How can a binder grip a surface that mixes small, greasy side chains with acidic groups? Nonpolar patches need close packing, while charges shielded from water need polar partners. The target, an ankyrin repeat domain-containing protein from Alicyclobacillus fastidiosus, poses this problem to a nanobody.

Target sequence: MEFIKHDDPLAISFVRAVKTGNLDALRRLLNEVPGLASKRAIDNKGGSRTTLHVVTDWPGYYPNGPVIVKMLIDAGADPNGSATGGTFSETPLHWAASSDDVDVAAALIDGGANIEVSGGQLVVATAHHWTMQ

Starting nanobody: QVQLQESGGGLVQAGGSLRLSCAASGSISGARILGWYRQAPGKQRELVAAIIGSSLLVYANSVKGRFTISRDNAANTVYLQMNSLKPEDTAVYYCNVNLLPEPHSFPRYWGQGTQVTVSS

Predicted complex (target, then binder):
Amino acid sequence: MEFIKHDDPLAISFVRAVKTGNLDALRRLLNEVPGLASKRAIDNKGGSRTTLHVVTDWPGYYPNGPVIVKMLIDAGADPNGSATGGTFSETPLHWAASSDDVDVAAALIDGGANIEVSGGQLVVATAHHWTMQ
Amino acid sequence: QVQLQESGGGLVQAGGSLRLSCAASGSISGARILGWYRQAPGKQRELVAAIIGSSLLVYANSVKGRFTISRDNAANTVYLQMNSLKPEDTAVYYCNVNLLPEPHSFPRYWGQGTQVTVSS
Repeated sequence: MEFIKHDDPLAISFVRAVKTGNLDALRRLLNEVPGLASKRAIDNKGGSRTTLHVVTDWPGYYPNGPVIVKMLIDAGADPNGSATGGTFSETPLHWAASSDDVDVAAALIDGGANIEVSGGQLVVATAHHWTMQ
Repeated sequence: QVQLQESGGGLVQAGGSLRLSCAASGSISGARILGWYRQAPGKQRELVAAIIGSSLLVYANSVKGRFTISRDNAANTVYLQMNSLKPEDTAVYYCNVNLLPEPHSFPRYWGQGTQVTVSS
């Protein structure tokens, strides 16, 4: 698993493309950087997240979210990769469920996301103040 | 800590129906992933059905069209309606609830299980 710093210009450009739903920019980045979809962003504390965690990051509902999920998985992103460095080892599906972003959650499941990660139970950390609207 | 108690299992003839209930000792209104799993003797625990977020329902292919998962937040209960039961549905059924984090980080809870036995 390769890492890039979260403040690297590449990471910043990727996050912008995803969170604005810019499919053309995302496609260009994926073509220009082989293996980008399978990289992890690492923060200053050693915590990391996958490219799919960007699409599912709170508050969710980014434009073209389900399409971006499919693009990333087709380009090699692992829908079952867990974020690290927090109290919990959360997958992108956990984040989509937390945001109630059901279309992105469905796209993750269509792409092979497990509801329960094999090899043990995952502890789910979710923001609860918006989950029961 | 939330405790889960499954009920509604038992012995039933093939083609019959059972309704499983999973009563929680505390609120499940914040749960974002709720599910039913089953484990037959000598097999690994497998997903049967899940509710993801407010409205996404997921079923194992082997139970689609026969089983229905639902929740009642006011009753703090998750249900599994099982119709057209087959001998291969024989297993211990477990409910699982992924709640919002507490300070000690225990978002997933499992019940003790309820036995379902389907006779041919």

Every structure and outcome here comes from computation, not from an assay. Residues are numbered sequentially along each chain, without an antibody numbering scheme. Each round edits the parent sequence, the best binder so far.

## Round 1

Problem: Evaluate the effect of Val58Leu on affinity for the target.

Solution: Predicted affinity falls sharply. Val58, in the binder's CDR2, packs against target Ile115, but with leucine the complex cannot be modelled reliably. The longer, differently branched side chain may not fit.

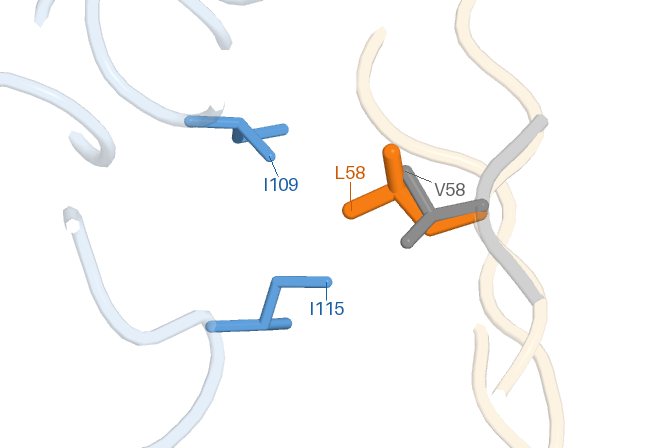
Val58Leu near target Ile109 and Ile115, with the old side chain gray, the new one orange and target residues blue. The close-ups each come from a single predicted structure, whose polar contacts are dashed; only those that persist from model to model count as bonds in the text.

## Round 2

Problem: What binding outcome is expected from Ser55Glu/Val58Leu?

Solution: Binding is likely much impaired. CDR2's Ser55 only grazes target Val102 in the parent, and the variant finds no convincing placement. Val58Leu fails by itself, so the glutamate's effect remains unknown.

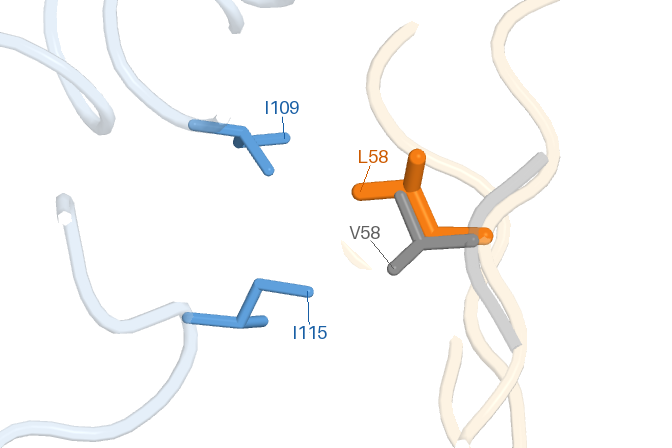
Val58Leu beside target Ile109 and Ile115.

## Round 3

Problem: Is Gly53Arg/Leu100Ala/Phe106Ile harmful or helpful to the complex?

Solution: Very harmful, by prediction, leaving no dependable binding geometry. In the parent, CDR2's Gly53 brushes target Ala97 and Asp100. In CDR3, Leu100 has no lasting contact and Phe106 skims target Val123. Arginine may be too bulky for glycine's place, though no edit is isolated.

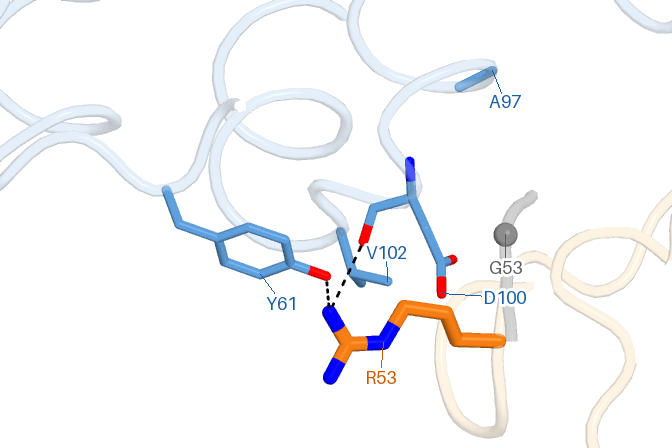
Gly53Arg near target Ala97, Asp100 and Val102.

## Round 4

Problem: Would Gly53Pro/Phe106Tyr be a gain or a loss for binding?

Solution: A large predicted loss. Two light contacts give way to an uncertain complex. Proline restricts the backbone where glycine is flexible, and tyrosine adds a hydroxyl that needs accommodating. Either could be responsible.

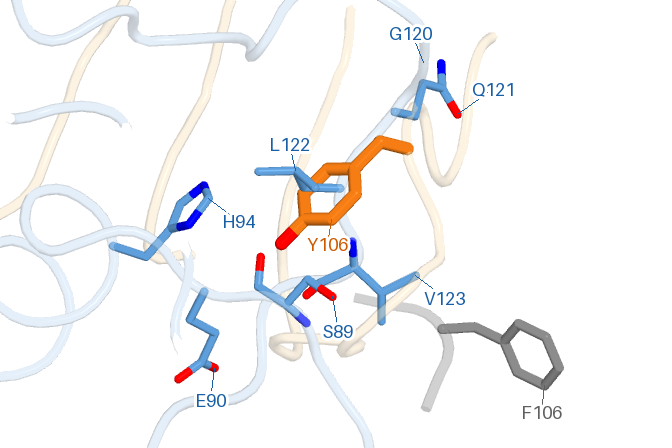
Phe106Tyr near target Glu90, His94 and Val123.

## Round 5

Problem: Would Pro107Lys make the nanobody bind any differently?

Solution: Yes, much more strongly in the model. CDR3's Pro107 has no persistent contact, and lysine only brushes target Phe88, too little to explain the gain. The binder also shifts, bringing its Ile33, Leu100 and His104 against target His94, Ser98 and Trp95, respectively. Removing proline may let the loop settle better. This becomes the parent sequence.

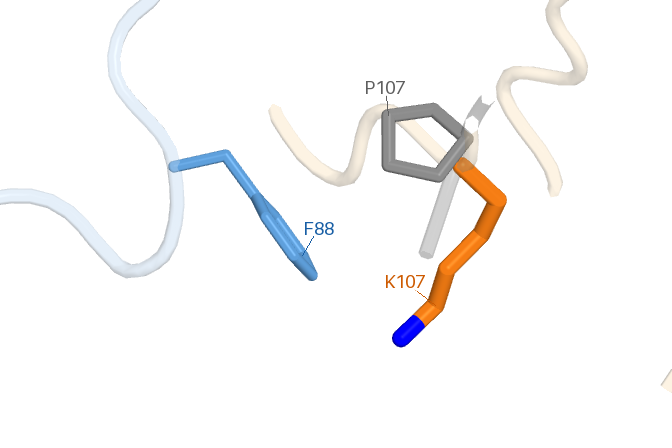
Pro107Lys beside target Phe88.

## Round 6

Problem: Could you say whether Leu100Glu is favourable for binding?

Solution: No, it is predicted to be highly unfavourable. Binder Leu100 now rests against target Ser98, and with glutamate no reliable complex emerges. In this parent, a charge may be a poor substitute for that packing.

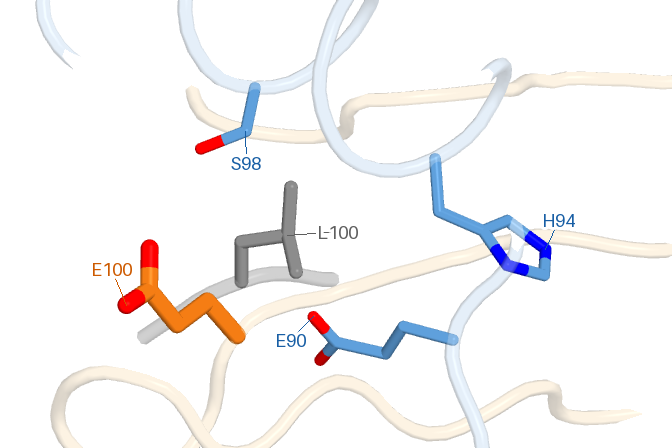
Leu100Glu near target Glu90, His94 and Ser98.

## Round 7

Problem: How does Gly53Lys/Leu56Ile/Arg108Tyr affect affinity?

Solution: Computed affinity drops steeply, and the binder's placement becomes uncertain. In the parent, CDR2's Leu56 packs against target Val102, Ala105, Ala106 and Val124, while CDR3's Arg108 forms a salt bridge with target Glu116. Tyrosine cannot supply that charge, isoleucine reshapes the packing, and lysine may crowd position 53. Their shares are unresolved.

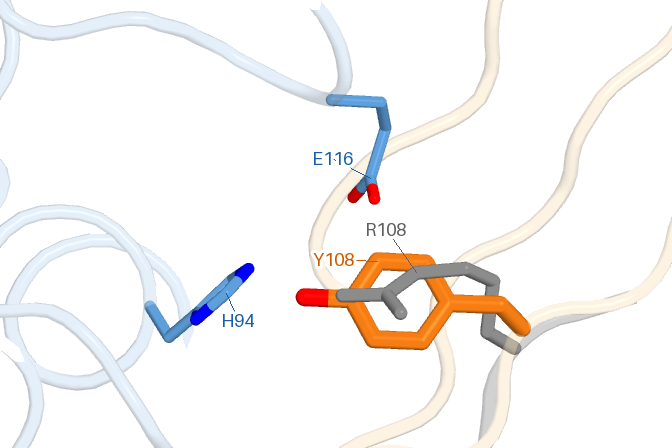
Arg108Tyr near target His94 and Glu116.

## Round 8

Problem: What is expected of Val58Leu in the current parent sequence?

Solution: Binding is likely far weaker. Binder Val58 now touches target Leu122 as well as Ile115, and leucine again yields no trustworthy complex. The same result in two parents suggests a snug site suited to valine.

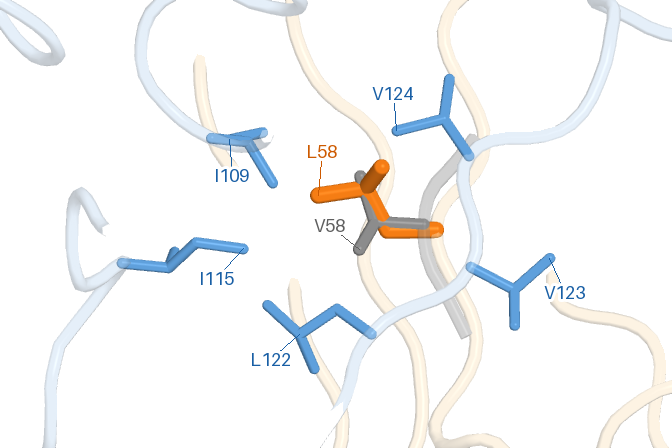
Val58Leu among target Ile109, Ile115 and Leu122.

## Round 9

Problem: Does Ser54Ala help or harm the complex?

Solution: It is predicted to do great harm. CDR2's Ser54 hydrogen-bonds to target Asp100 through both backbone and side chain. Alanine lacks only the hydroxyl, yet the modelled complex becomes unreliable, suggesting that this polar link anchors the loop.

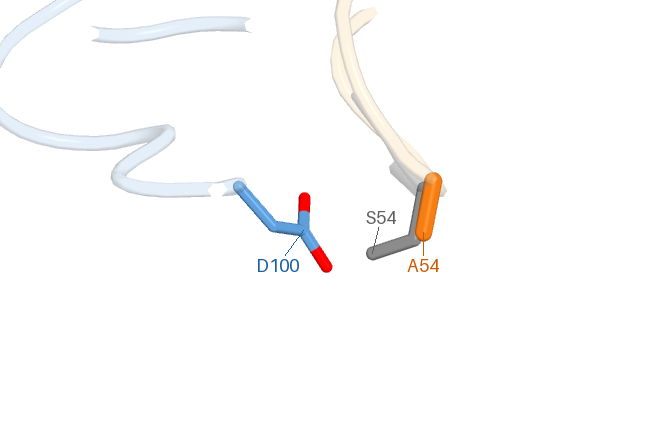
Ser54Ala beside target Asp100.

## Round 10

Problem: Is Ser55Gly a gain or a loss for binding?

Solution: Neither, according to the prediction. Binder Ser55 shares a backbone hydrogen bond with target Ala127, whereas glycine holds no regular contact. Binder Ile33 also leaves target His94, but binder Val58 and Pro103 gain packing on target Ile109 and Trp58, respectively, perhaps compensating. The parent sequence stays.

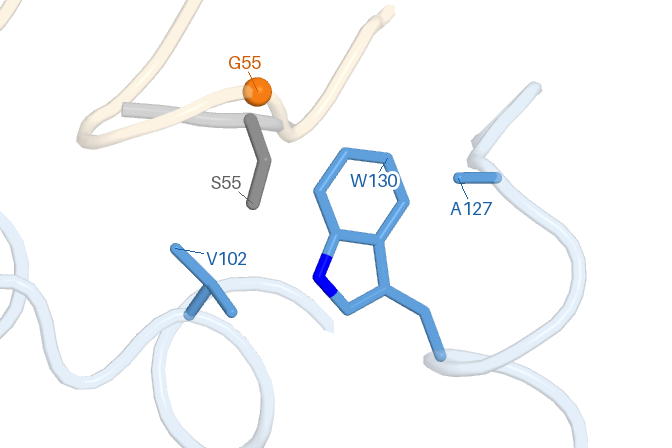
Ser55Gly near target Val102, Ala127 and Trp130.

## Round 11

Problem: Would Ser55Pro/Leu56Ile change how the nanobody binds?

Solution: Yes, it is expected to bind far more weakly, with no well-defined complex. Proline may distort the backbone that pairs with target Ala127. Isoleucine branches closer to the backbone than leucine and may fit poorly against target Val102, Ala105 and Ala106. Neither is tested alone.

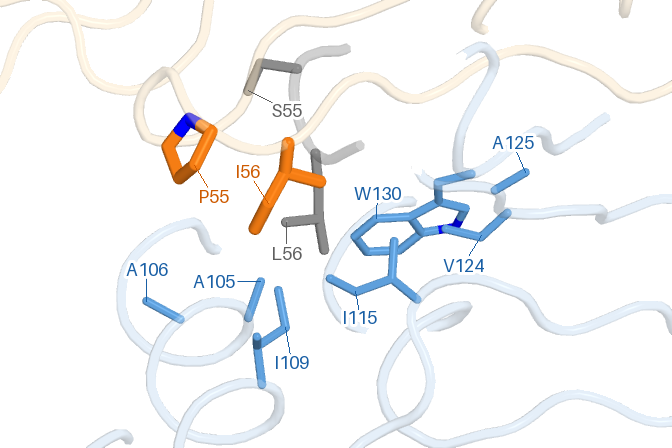
Ser55Pro/Leu56Ile near target Ala105, Ala106, Ile109 and Val124.

## Round 12

Problem: Is Ile33Trp a favourable change?

Solution: No, the prediction is strongly unfavourable. CDR1's Ile33 lies against target His94 and Ala97, and the tryptophan variant cannot be placed with confidence. Its broad ring is probably too large for the space against this helix.

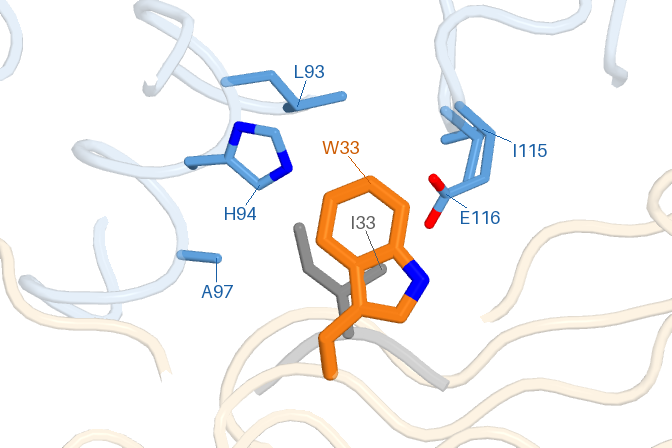
Ile33Trp near target Leu93, His94 and Ala97.

## Round 13

Problem: Evaluate how Gly53Leu/Asn96Phe affects affinity.

Solution: Predicted affinity decreases greatly, and no credible arrangement remains. Binder Gly53 lightly touches target Ala97, Asp100 and Val102, while CDR3's Asn96 grazes target Glu116. Both edits add bulk. Every replacement of Gly53 so far accompanies a large loss, hinting at limited room, but always alongside other edits.

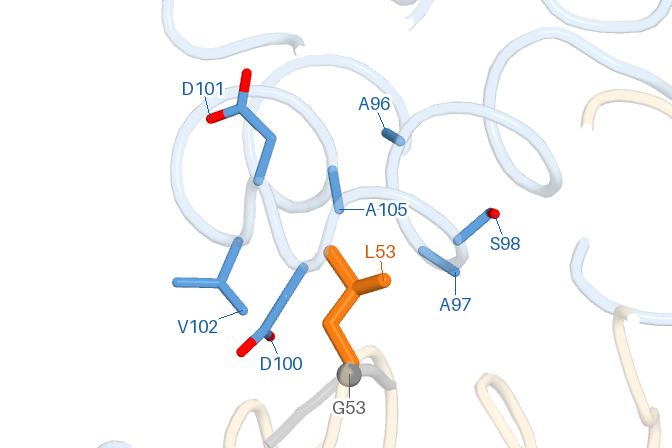
Gly53Leu near target Ala97, Asp100 and Val102.

## Round 14

Problem: Report the expected binding outcome of Asn98Ile/Leu100Glu/Arg108Lys.

Solution: Binding is likely much improved. All three edits lie in CDR3. Where Asn98 grazes only target Glu116, isoleucine also brushes Phe88 and His94. Glu100 replaces leucine's packing on target Ser98 with a hydrogen bond. Lys108 preserves the salt bridge to target Glu116 and adds packing on Phe88. Binder Phe106 gains packing on target Phe88 but loses a backbone hydrogen bond to Glu90, and binder Ile33 leaves target His94.

Leu100Glu alone is damaging in round 6, so its effect apparently depends on its neighbours, and no single edit earns the credit. All three enter the parent sequence.

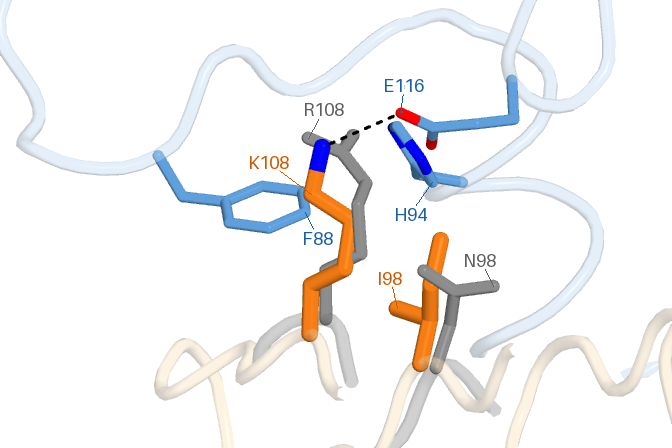
Asn98Ile and Arg108Lys near target Phe88, His94 and Glu116.

## Round 15

Problem: Is Ala50Tyr/Ser54His helpful or harmful?

Solution: Very harmful in the model, which finds no reliable complex. CDR2's small Ala50 packs against target Ile115, where tyrosine may clash. Histidine is unlikely to reproduce Ser54's hydrogen-bond geometry with target Asp100. That reading agrees with round 9, although either edit could suffice.

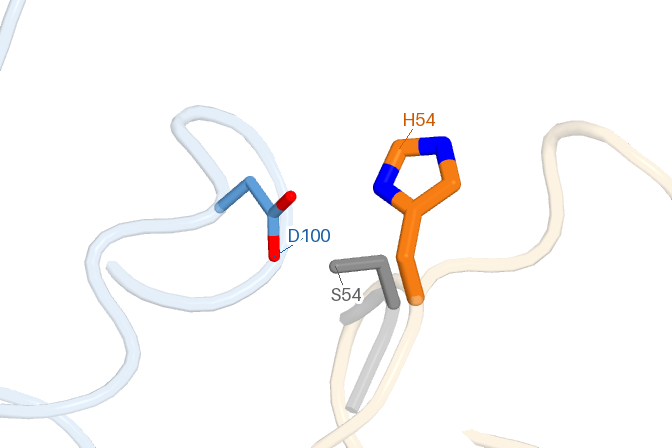
Ser54His beside target Asp100.

## Round 16

Problem: Would Ser55His/His104Lys be a gain or a loss?

Solution: A clear predicted gain. Binder Ser55 only skims target Val102 and Ala127 in this parent, whereas histidine packs against Val102. CDR3's His104 now has no stable contact, but lysine packs against target Trp95 and forms a salt bridge with Asp57, despite the like charge of nearby Arg49. Binder Leu57, Ile98 and Phe106 also gain packing on target Thr126, Phe88 and Ser98, respectively. Either edit could drive the improvement, and both are kept.

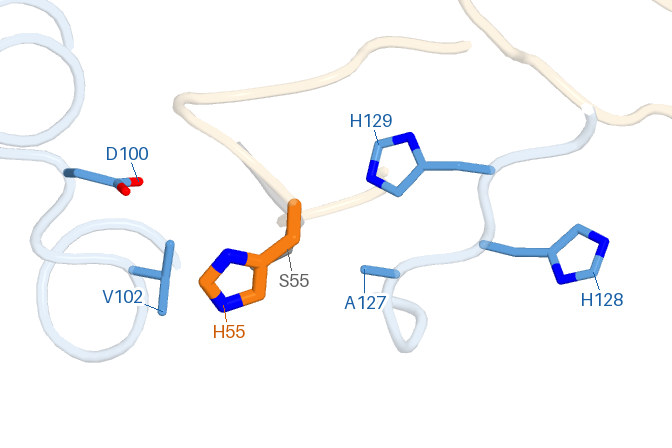
Ser55His near target Asp100, Val102 and Ala127.

## What the target wants

The best design carries Ser55His/Asn98Ile/Leu100Glu/His104Lys/Pro107Lys/Arg108Lys. Its complex is modelled confidently, with far better predicted binding than the start.

Final nanobody: QVQLQESGGGLVQAGGSLRLSCAASGSISGARILGWYRQAPGKQRELVAAIIGSHLLVYANSVKGRFTISRDNAANTVYLQMNSLKPEDTAVYYCNVILEPEPKSFKKYWGQGTQVTVSS

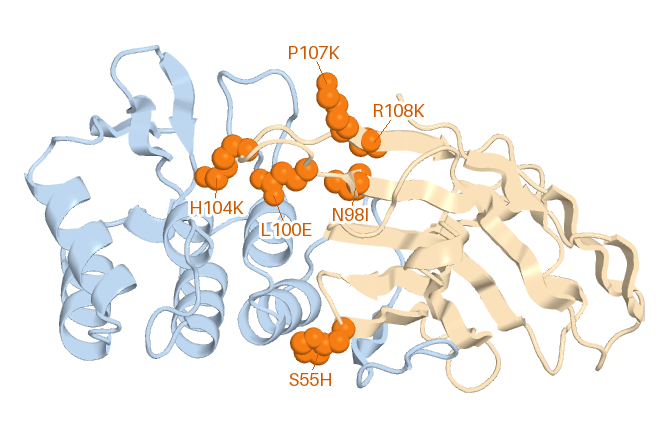
The whole final complex, with the target pale blue, the binder pale orange and side chains that differ from the start as orange spheres.

The predictions favor a closely fitted nonpolar core. Binder Ile33 meets target Ala97, binder Ala50, Ile52 and Val58 cover target Ile115, and binder Leu56 lies on target Val102, Ala105 and Ala106. Binder Ser54 supplies a hydroxyl for target Asp100, while neighbouring position 55 accepts glycine or histidine. Binder Leu57, Tyr59 and Asn61 pair their backbones with target Ala125, Val123 and Gln121.

In CDR3, the predictions favor nonpolar Ile98 and aromatic Phe106 against target Phe88, lysines at 104 and 108 for target Asp57 and Glu116, and lysine over proline at 107. Glu100 suits target Ser98 only in the company of its partner edits.

They argue against enlarging binder Ile33 or Val58 and against removing Ser54's hydroxyl. Replacing Gly53, enlarging Ala50 or putting isoleucine at 56 also looks risky, though that evidence comes only from combined edits.